Editing an antibody Fv against a carboxypeptidase regulatory-like domain

The target is a carboxypeptidase regulatory-like domain-containing protein from Actinomycetes, possibly a single domain of it.

Target sequence: MRLDPGAHVHGTVRNRAGHPVDDARVTLLDAAGNTVATTVTDAHGAYAFNDLDTGDYTVIASGYAPQAVPLRVSGEGEKDADMNLGH

Starting antibody, numbered sequentially along each chain: VH: QVQLQQSGAELVKPGASVKLSCKASGYTSPVAFMNWVRQRPEQGLEWIGWIFPLNGKIQYNEKFKGKATLTTDTSSSTAYMQLSRLTSEDSAVYFCARWDFPDENMYWGQGTLVTVSA VL: DIVMTQSPATLSVTPGDRVSLSCRASQSINNLLHWYQQKSHESPRLLIKYASELASGIPSRFSGSGSGSDFTLSINSVEPEDVGVYYCQNNNRVPRTFGAGTKLELK

A model of the two together, with the target as the first chain:
């Protein structure tokens, strides 16, 4: 059986100086407060979550300069969820 | 360092309501979950729910819906939990606990004893 | 609701013993498990986050392992101040349920 592909969300985590934050935990919560996924940023501050269903999410970056952003996922394909301090 | 100061003990009659408070200080970021946890005498920990003060979102344990109501006052860094229609089964220590994202740590208040007695 | 099952309910030990406490989730929670210690007349404190990461300020004799549905808290050389109740908590699904606890006591 084949399921329709979900959205692929990717982004970067940066500090106020614009530098990427590596090794930061990024947590994806759904609207019900469940932790759908976690990942850790790479040396370029990059993270990704794959195959997300349509819905409302909250993306939270942990560590030195944490932030939380809302993320609306609708449809399929590539989505961008950059978390930039000071922008 | 993060500290949580909870309101004092409550002695109330069945059917009453109480509003418990939890004042946070010493944190460096507002990105945190404020959790509430019940511990009945000689028993373990029960998760009641959390509030995310940054956006006001609340999640309840279904068991506590209608019993507990969570609010926050961001200007005073204080979280509140109102407990309604109290019975003797609600007699317990109630903790607030803050998951602080900068440290990735859980900071606990000292607990508030609620005693429901006729 | 995810049921967190801890065993044993009580563990009696001698200082210096290596001990292991078990926590089992009724379904996979990946590594989204926290361990807490509660000493008598105190609030809980976080020991281990995300199954295996030591919380800040926690002595290195504590460690955590496991993923999926089976988790272990280990103390490699028990000290008298380790007496208390140890709880695991599901950090994956709402409600964020706790296990019933394992009481660690000295013999």
């Amino acid at each position: 059986m084949r399921l329709d592909p979900g959205a692929h969300v990717h982004g970067t985590v940066r500090n106020r100086a614009g530098h990427p934050v590596d090794d930061a935990r990024v947590t994806l919560l759904d609207a019900a407060g469940n932790t759908v996924a976690t990942t850790v940023t790479d040396a370029h501050g990059a993270y990704a979550f794959n195959d997300l269903d349509t819905g409302d999410y909250t993306v939270i970056a942990s560590g030195y300069a944490p932030q939380a952003v809302p993320l609306r996922v609708s449809g399929e394909g590539e989505k961008d969820a950059d978390m930039n301090l000071g922008h | 360092q993060v500290q949580l100061q909870q309101s004092g003990a409550e002695l109330v009659k069945p059917g009453a309501s109480v509003k418990l408070s939890c004042k946070a200080s010493g944190y460096t970021s507002p990105v945190a979950f404020m959790n509430w946890v019940r511990q009945r005498p000689e028993q373990g920990l029960e998760w009641i729910g959390w509030i995310f003060p940054l956006n006001g979102k609340i999640q309840y344990n279904e068991k506590f819906k209608g019993k507990a109501t969570l609010t926050t006052d961001t200007s005073s860094s204080t979280a509140y939990m109102q407990l309604s229609r109290l019975t003797s089964e609600d007699s317990a220590v109630y903790f607030c606990a803050r998951w602080d994202f900068p440290d990735e740590n859980m900071y606990w208040g000292q607990g508030t004893l609620v005693t429901v007695s006729a | 609701d995810i049921v967190m099952t801890q065993s044993p309910a009580t563990l009696s030990v001698t200082p210096g013993d290596r001990v292991s406490l078990s926590c089992r989730a009724s379904q996979s929670i990946n590594n989204l498990l926290h361990w807490y210690q509660q000493k008598s007349h105190e609030s809980p404190r976080l020991l281990i986050k995300y199954a295996s990461e030591l919380a800040s300020g926690i002595p290195s004799r504590f460690s955590g392992s496991g993923s999926g549905s089976d988790f272990t808290l280990s103390i490699n050389s028990v000290e008298p101040e380790d007496v208390g109740v140890y709880y695991c908590q599901n950090n994956n699904r709402v409600p964020r349920t706790f296990g019933a606890g394992t009481k660690l006591e000295l013999k």

Every structure and outcome here reflects how a prediction model sees the interface, not a laboratory measurement.

Trial 1. Changing heavy-chain Pro102 to Ile, with light-chain Tyr50 to Asp, Glu53 to Asp and Val94 to Trp, gives a large predicted loss. In the parent sequence, the proline rests on target Pro66, the tyrosine and glutamate meet target Arg25 through packing and a salt bridge, and the valine lies against target Gly33. The model cannot place the variant reliably, and no single edit can be blamed.

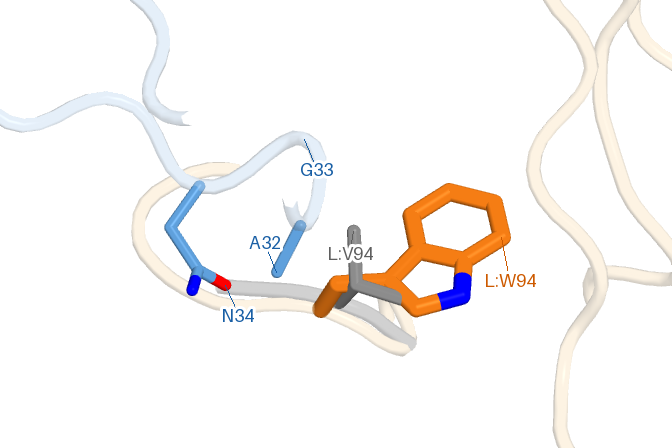
Light-chain Val94 to Trp, overlaid on the parent pose near target Ala32, Gly33 and Asn34, with the old side chain gray, the new one orange and target residues blue. These views use one predicted model apiece and draw its polar contacts as dashes; the text counts only contacts that most of the models share.

Trial 2. Heavy-chain Ser29 to His and Asn105 to Tyr, with light-chain Asn92 to Gln and Arg93 to Lys, leave the ranking about level. His29 still touches target Pro66, Gln92 keeps the backbone hydrogen bond with target Thr35, and Lys93 still meets target Asn34. Position 105 has no consistent contact either way. The parent sequence is kept.

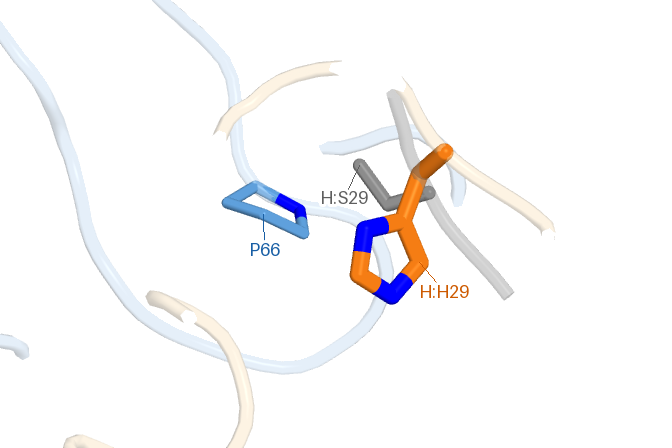
Heavy-chain Ser29 to His beside target Pro66.

Trial 3. On its own, light-chain Arg93 to Lys in CDR-L3 is predicted to be tolerated, with no gain to carry forward. Both long, positive side chains lie against target Asn34, and they appear interchangeable.

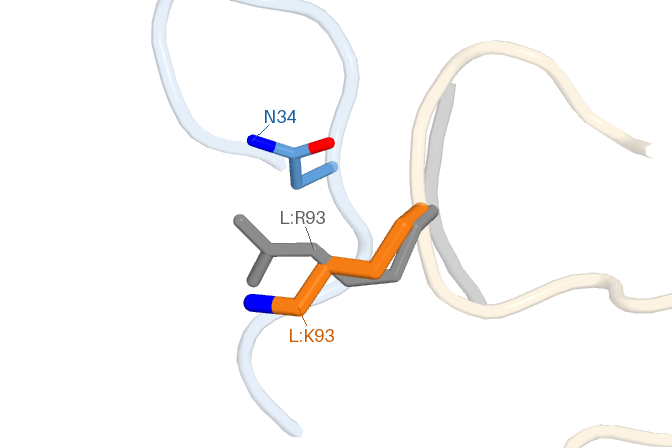
Light-chain Arg93 to Lys beside target Asn34.

Trial 4. With heavy-chain Leu54 to His and light-chain Val94 to Asn, the modelled interaction hardly changes. In CDR-H2, leucine only grazes target Ala68, whereas histidine presses against it and hydrogen-bonds to its backbone. Asn94 trades packing on target Gly33 for a bond to the backbone of target Ala32, and heavy-chain Val31 loses target Gln67. New hydrogen bonds must repay the cost of shedding water, which may explain the draw. Neither edit is kept.

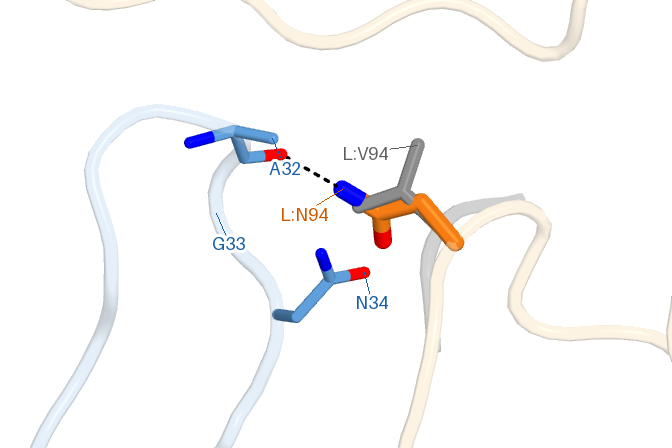
Light-chain Val94 to Asn near target Ala32, Gly33 and Asn34.

Trial 5. Heavy-chain Phe33 to Tyr with light-chain Asn91 to Val ranks far lower. Val91 preserves the backbone bond to target Thr35, but Tyr33 in CDR-H1 gives up phenylalanine's contact with target Leu29, and heavy-chain Val31 loses target Gln67. A hydroxyl may be unwelcome on this hydrophobic strand surface, although the pair does not isolate it.

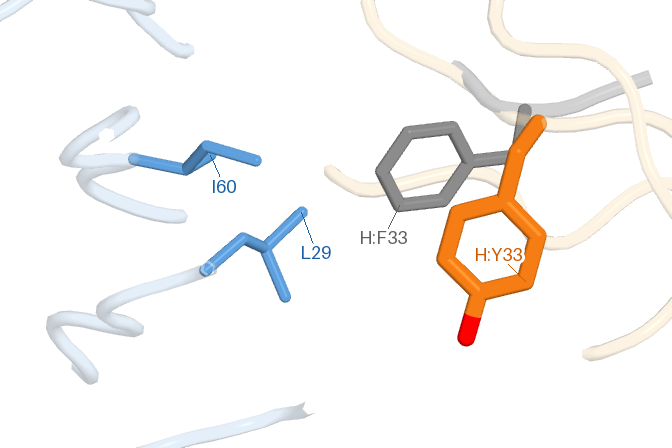
Heavy-chain Phe33 to Tyr near target Leu29 and Ile60.

Trial 6. Light-chain Arg93 to Lys and Arg96 to Phe make the antibody much less likely to bind, by the model. Arg96 in CDR-L3 hydrogen-bonds to target Thr35 and the backbone of target Gly33, which a phenyl ring cannot do. The variant has no dependable pose. Since Lys93 alone is tolerated, the edit at position 96 is the likely cause.

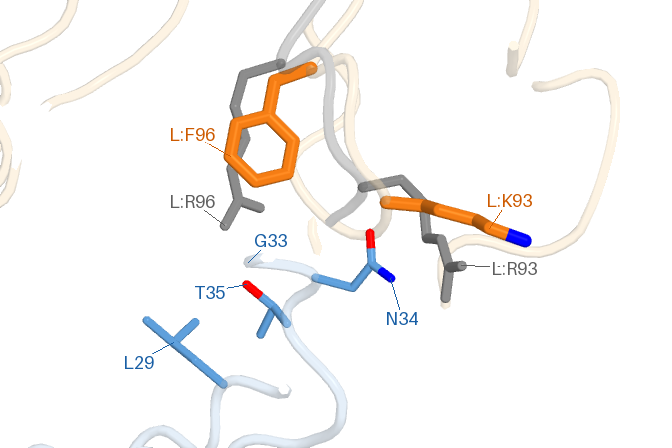
Light-chain Arg96 to Phe and Arg93 to Lys near target Leu29, Gly33, Asn34 and Thr35.

Trial 7. Heavy-chain Glu104 to Tyr in CDR-H3 weakens the modelled interaction. Tyrosine still touches target Arg25 and Ser62 and hydrogen-bonds to the serine, but it cannot form the salt bridge with the arginine. That suggests the negative charge matters beyond simply filling the space.

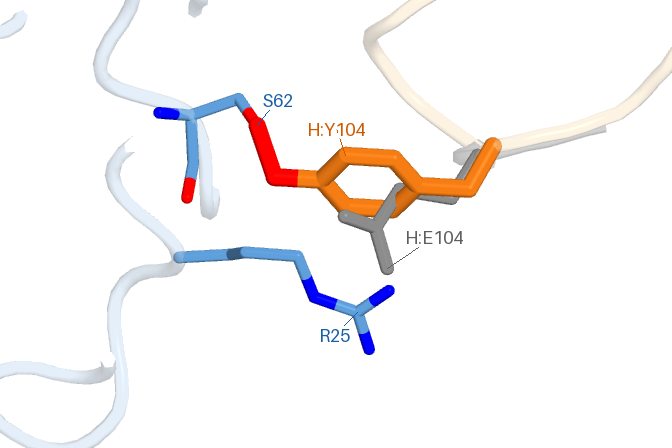
Heavy-chain Glu104 to Tyr beside target Arg25 and Ser62.

Trial 8. Light-chain Asn92 to Lys in CDR-L3 brings a predicted gain. The backbone-to-backbone bond with target Thr35 remains, and the lysine side chain adds its own hydrogen bond to that residue's backbone. Its length and flexibility probably let it reach a carbonyl that asparagine misses. This variant becomes the parent sequence.

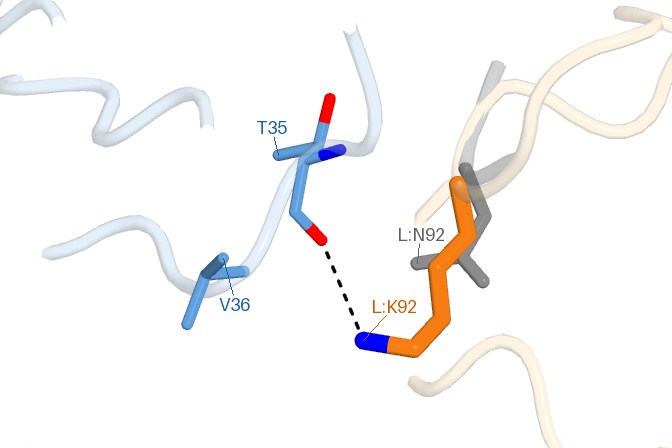
Light-chain Asn92 to Lys beside target Thr35 and Val36.

Trial 9. Light-chain Tyr50 to Phe in CDR-L2 ranks alongside the parent sequence and is not adopted. The ring still lies against target Arg25, although heavy-chain Glu104 loses its packing there. The tyrosine hydroxyl seems to contribute little.

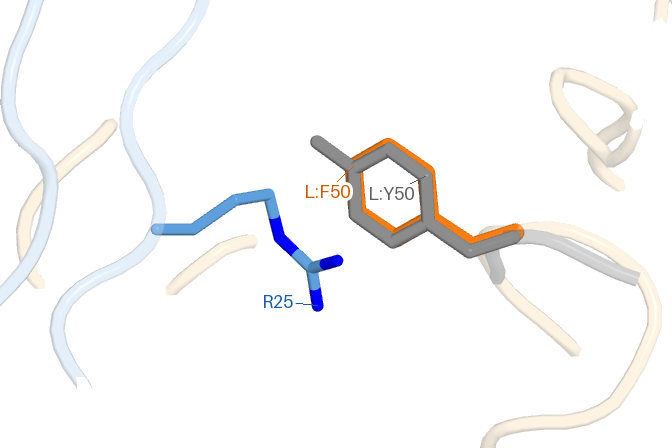
Light-chain Tyr50 to Phe beside target Arg25.

Trial 10. Light-chain Leu32 to Tyr in CDR-L1 is predicted to be severely damaging. Leucine sits against target Thr35, and with tyrosine the model finds no convincing arrangement of the complex. The longer, rigid side chain may not fit beside this target loop.

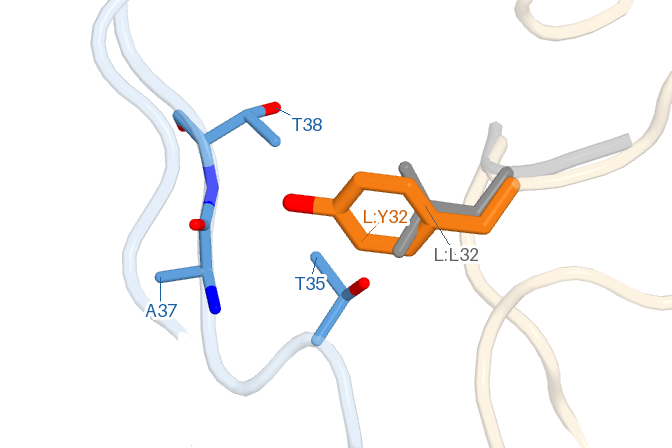
Light-chain Leu32 to Tyr, overlaid on the parent pose near target Thr35, Ala37 and Thr38.

Trial 11. Light-chain Val94 to Leu ranks lower. Leucine keeps both the packing on target Gly33 and the backbone bond to target Asn34. Elsewhere, heavy-chain Trp50 gains contact with target Gly33 while heavy-chain Phe52 loses target Ile60. These mixed shifts do not clearly explain the drop.

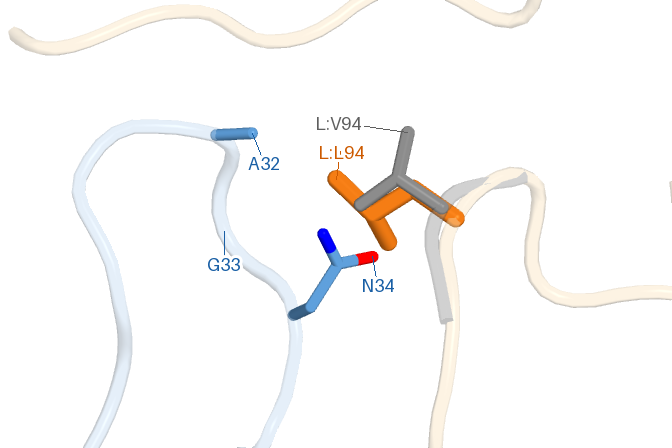
Light-chain Val94 to Leu near target Ala32, Gly33 and Asn34.

Trial 12. Pairing light-chain Tyr50 to Glu with Arg96 to Phe makes the modelled interaction far weaker. The edits remove the ring against target Arg25 and the side chain that bonds to target Gly33 and Thr35, and the pose becomes uncertain. Given trial 6, Phe96 may be enough to account for this, so Glu50 cannot be judged.

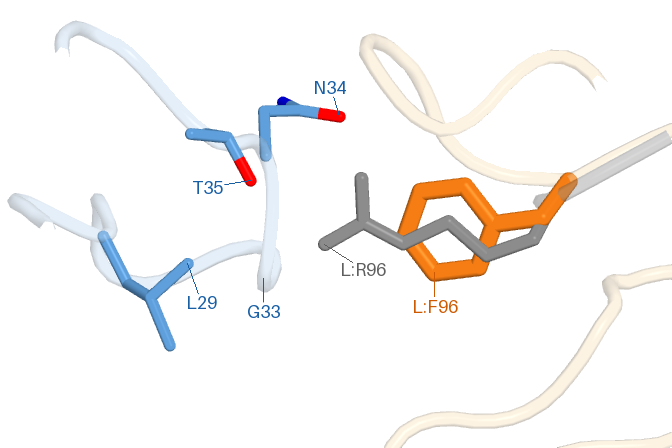
Light-chain Arg96 to Phe, overlaid on the parent pose near target Leu29, Gly33, Asn34 and Thr35.

Trial 13. Heavy-chain Leu54 to Phe and Pro102 to Ala are together predicted to be advantageous. Phenylalanine settles onto target Ala68, which leucine only brushed, and alanine preserves the CDR-H3 contact with target Pro66. Better coverage of the target strand may outweigh the apparent costs: heavy-chain Phe33 loses contact with target Ile60, and the light-chain framework's Lys49 comes near the likewise positive target Arg25. Neither edit is isolated, and both enter the parent sequence.

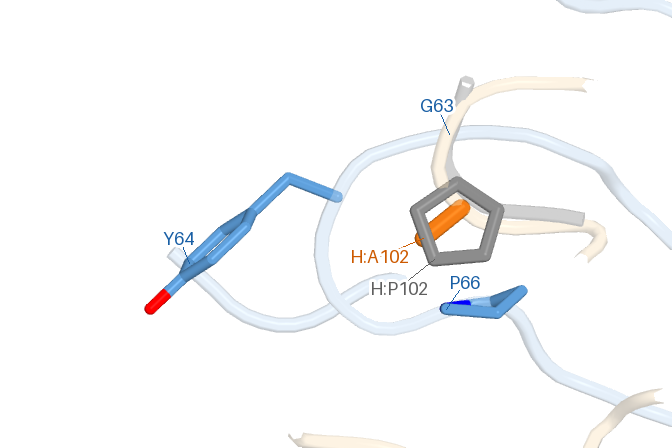
Heavy-chain Pro102 to Ala near target Gly63, Tyr64 and Pro66.

Trial 14. Heavy-chain Val31 to Trp, Phe54 to Ile and Glu104 to Gln, plus light-chain Tyr50 to Trp, produce a large predicted loss. Trp31 spreads over target Pro66, Gln67, Ala68 and His87 and bonds to the proline's backbone, while light-chain Trp50 stays against target Arg25. However, Ile54 slips off target Ala68, Gln104 offers target Arg25 a hydrogen bond in place of a salt bridge, and heavy-chain Ser29 loses target Pro66. Broader contact at one position evidently does not ensure a better interface.

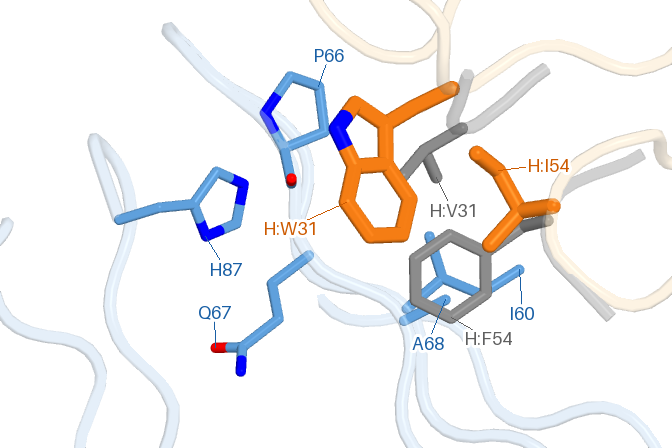
Heavy-chain Val31 to Trp and Phe54 to Ile near target Ile60, Pro66, Gln67, Ala68 and His87.

Trial 15. Heavy-chain Phe101 to Ile in CDR-H3 leaves the design less likely to bind, by the model. Isoleucine retains target Ile60 and Pro66 and adds Ser62, but the backbone bond with target Gly63 disappears. Heavy-chain Glu104 also stops packing against target Arg25 and Ser62. Branching close to the backbone may shift this antibody loop.

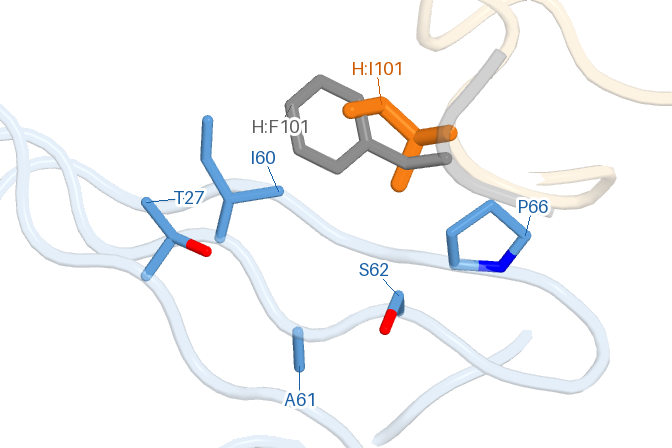
Heavy-chain Phe101 to Ile near target Thr27, Ile60, Ala61, Ser62 and Pro66.

Trial 16. Light-chain Val94 to Leu, tried on the current parent sequence, is predicted to be neutral and is not kept. Its own contacts again persist, while heavy-chain Lys57 gains a bond to the backbone of target Ala31 and heavy-chain Gln59 loses target Gly33. The contrast with trial 11 suggests that an edit's effect can depend on the surrounding sequence.

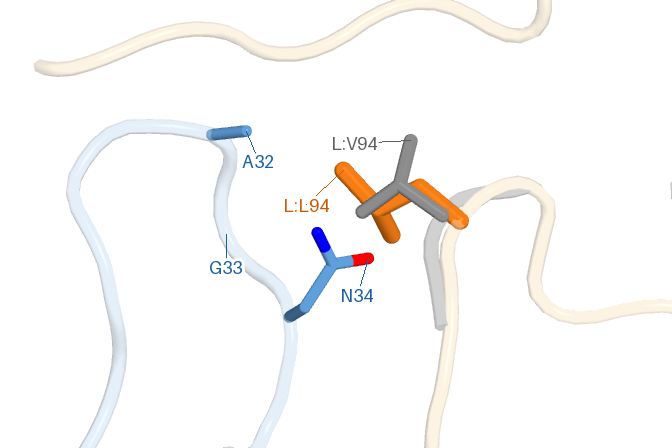
Light-chain Val94 to Leu beside target Ala32, Gly33 and Asn34.

Trial 17. With heavy-chain Pro53 to Leu and Gly56 to Leu, and light-chain Leu32 to Ile and Arg93 to Lys, the modelled interaction gets stronger. Neither CDR-H2 position touches the target consistently, before or after, and Ile32 and Lys93 keep their contacts with target Thr35 and Asn34. New hydrogen bonds to the target backbone arise elsewhere, from heavy-chain Gln59 to target Ala32 and from light-chain Lys92 to target Val36. The antibody loops may have adjusted, though no single edit can be credited. All four are carried forward.

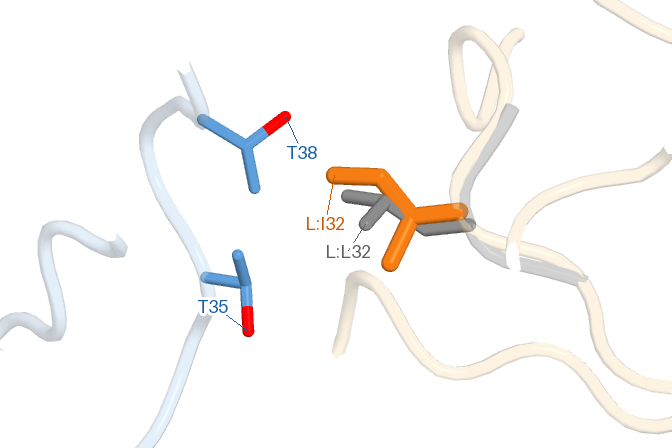
Light-chain Leu32 to Ile near target Thr35 and Thr38.

Trial 18. Heavy-chain Val31 to Asp in CDR-H1 ranks lower. Valine covers target Pro66, Gln67 and Ala68, whereas aspartate swaps the alanine packing for a bond to its backbone. Heavy-chain Phe101 gains contacts, but heavy-chain Tyr27, Ser29 and Gln59 lose target Tyr64, Pro66 and Gly33, respectively. Placing a charge against this largely nonpolar patch probably costs more than the new bond returns.

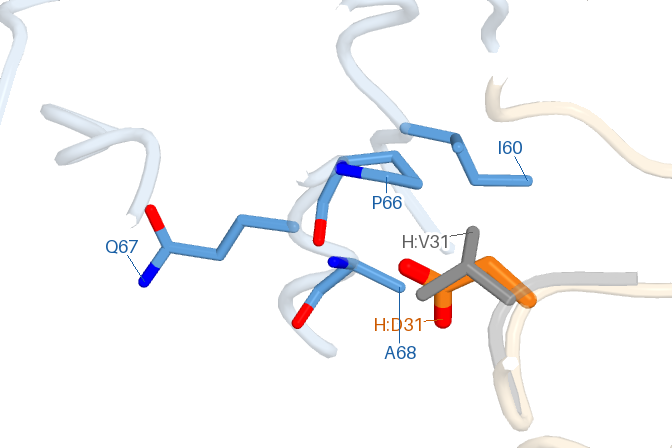
Heavy-chain Val31 to Asp near target Ile60, Pro66, Gln67 and Ala68.

The best design comes from trial 17 and ranks far higher than the start, with a confidently predicted interface. It carries heavy-chain Leu53, Phe54, Leu56 and Ala102, and light-chain Ile32, Lys92 and Lys93.

Final sequence: VH: QVQLQQSGAELVKPGASVKLSCKASGYTSPVAFMNWVRQRPEQGLEWIGWIFLFNLKIQYNEKFKGKATLTTDTSSSTAYMQLSRLTSEDSAVYFCARWDFADENMYWGQGTLVTVSA VL: DIVMTQSPATLSVTPGDRVSLSCRASQSINNILHWYQQKSHESPRLLIKYASELASGIPSRFSGSGSGSDFTLSINSVEPEDVGVYYCQNNKKVPRTFGAGTKLELK

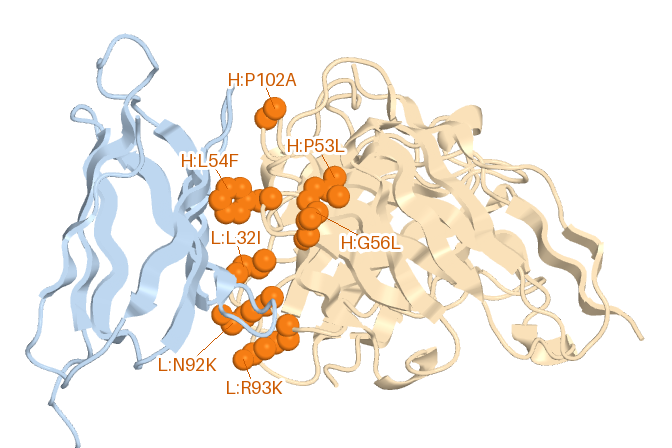
The whole final complex, with the target pale blue, the antibody pale orange and side chains that differ from the start as orange spheres.

The predictions favor a heavy chain that lays nonpolar side chains over target Leu29, Ile60, Pro66 and Ala68: valine at 31 and phenylalanine at 33, 52, 54 and 101, with the backbone of 101 bonded to target Gly63. Around target Arg25, they favor a negative charge at heavy-chain 104, accompanied by light-chain Glu53 and either tyrosine or phenylalanine at light-chain 50.

Along target Ala31 to Val36, they favor long hydrogen-bond donors that reach the backbone, namely light-chain Lys92 and Arg96 and heavy-chain Gln59. Nearby on the light chain, leucine or isoleucine suits position 32, valine suits 94, and arginine or lysine suits 93.

By the model, the edits to avoid are a bulky ring at light-chain 32 or 96, removal of the charge at heavy-chain 104, aspartate at heavy-chain 31 and isoleucine at heavy-chain 101. Tyrosine at heavy-chain 33 is also suspect, though it appears only alongside another edit.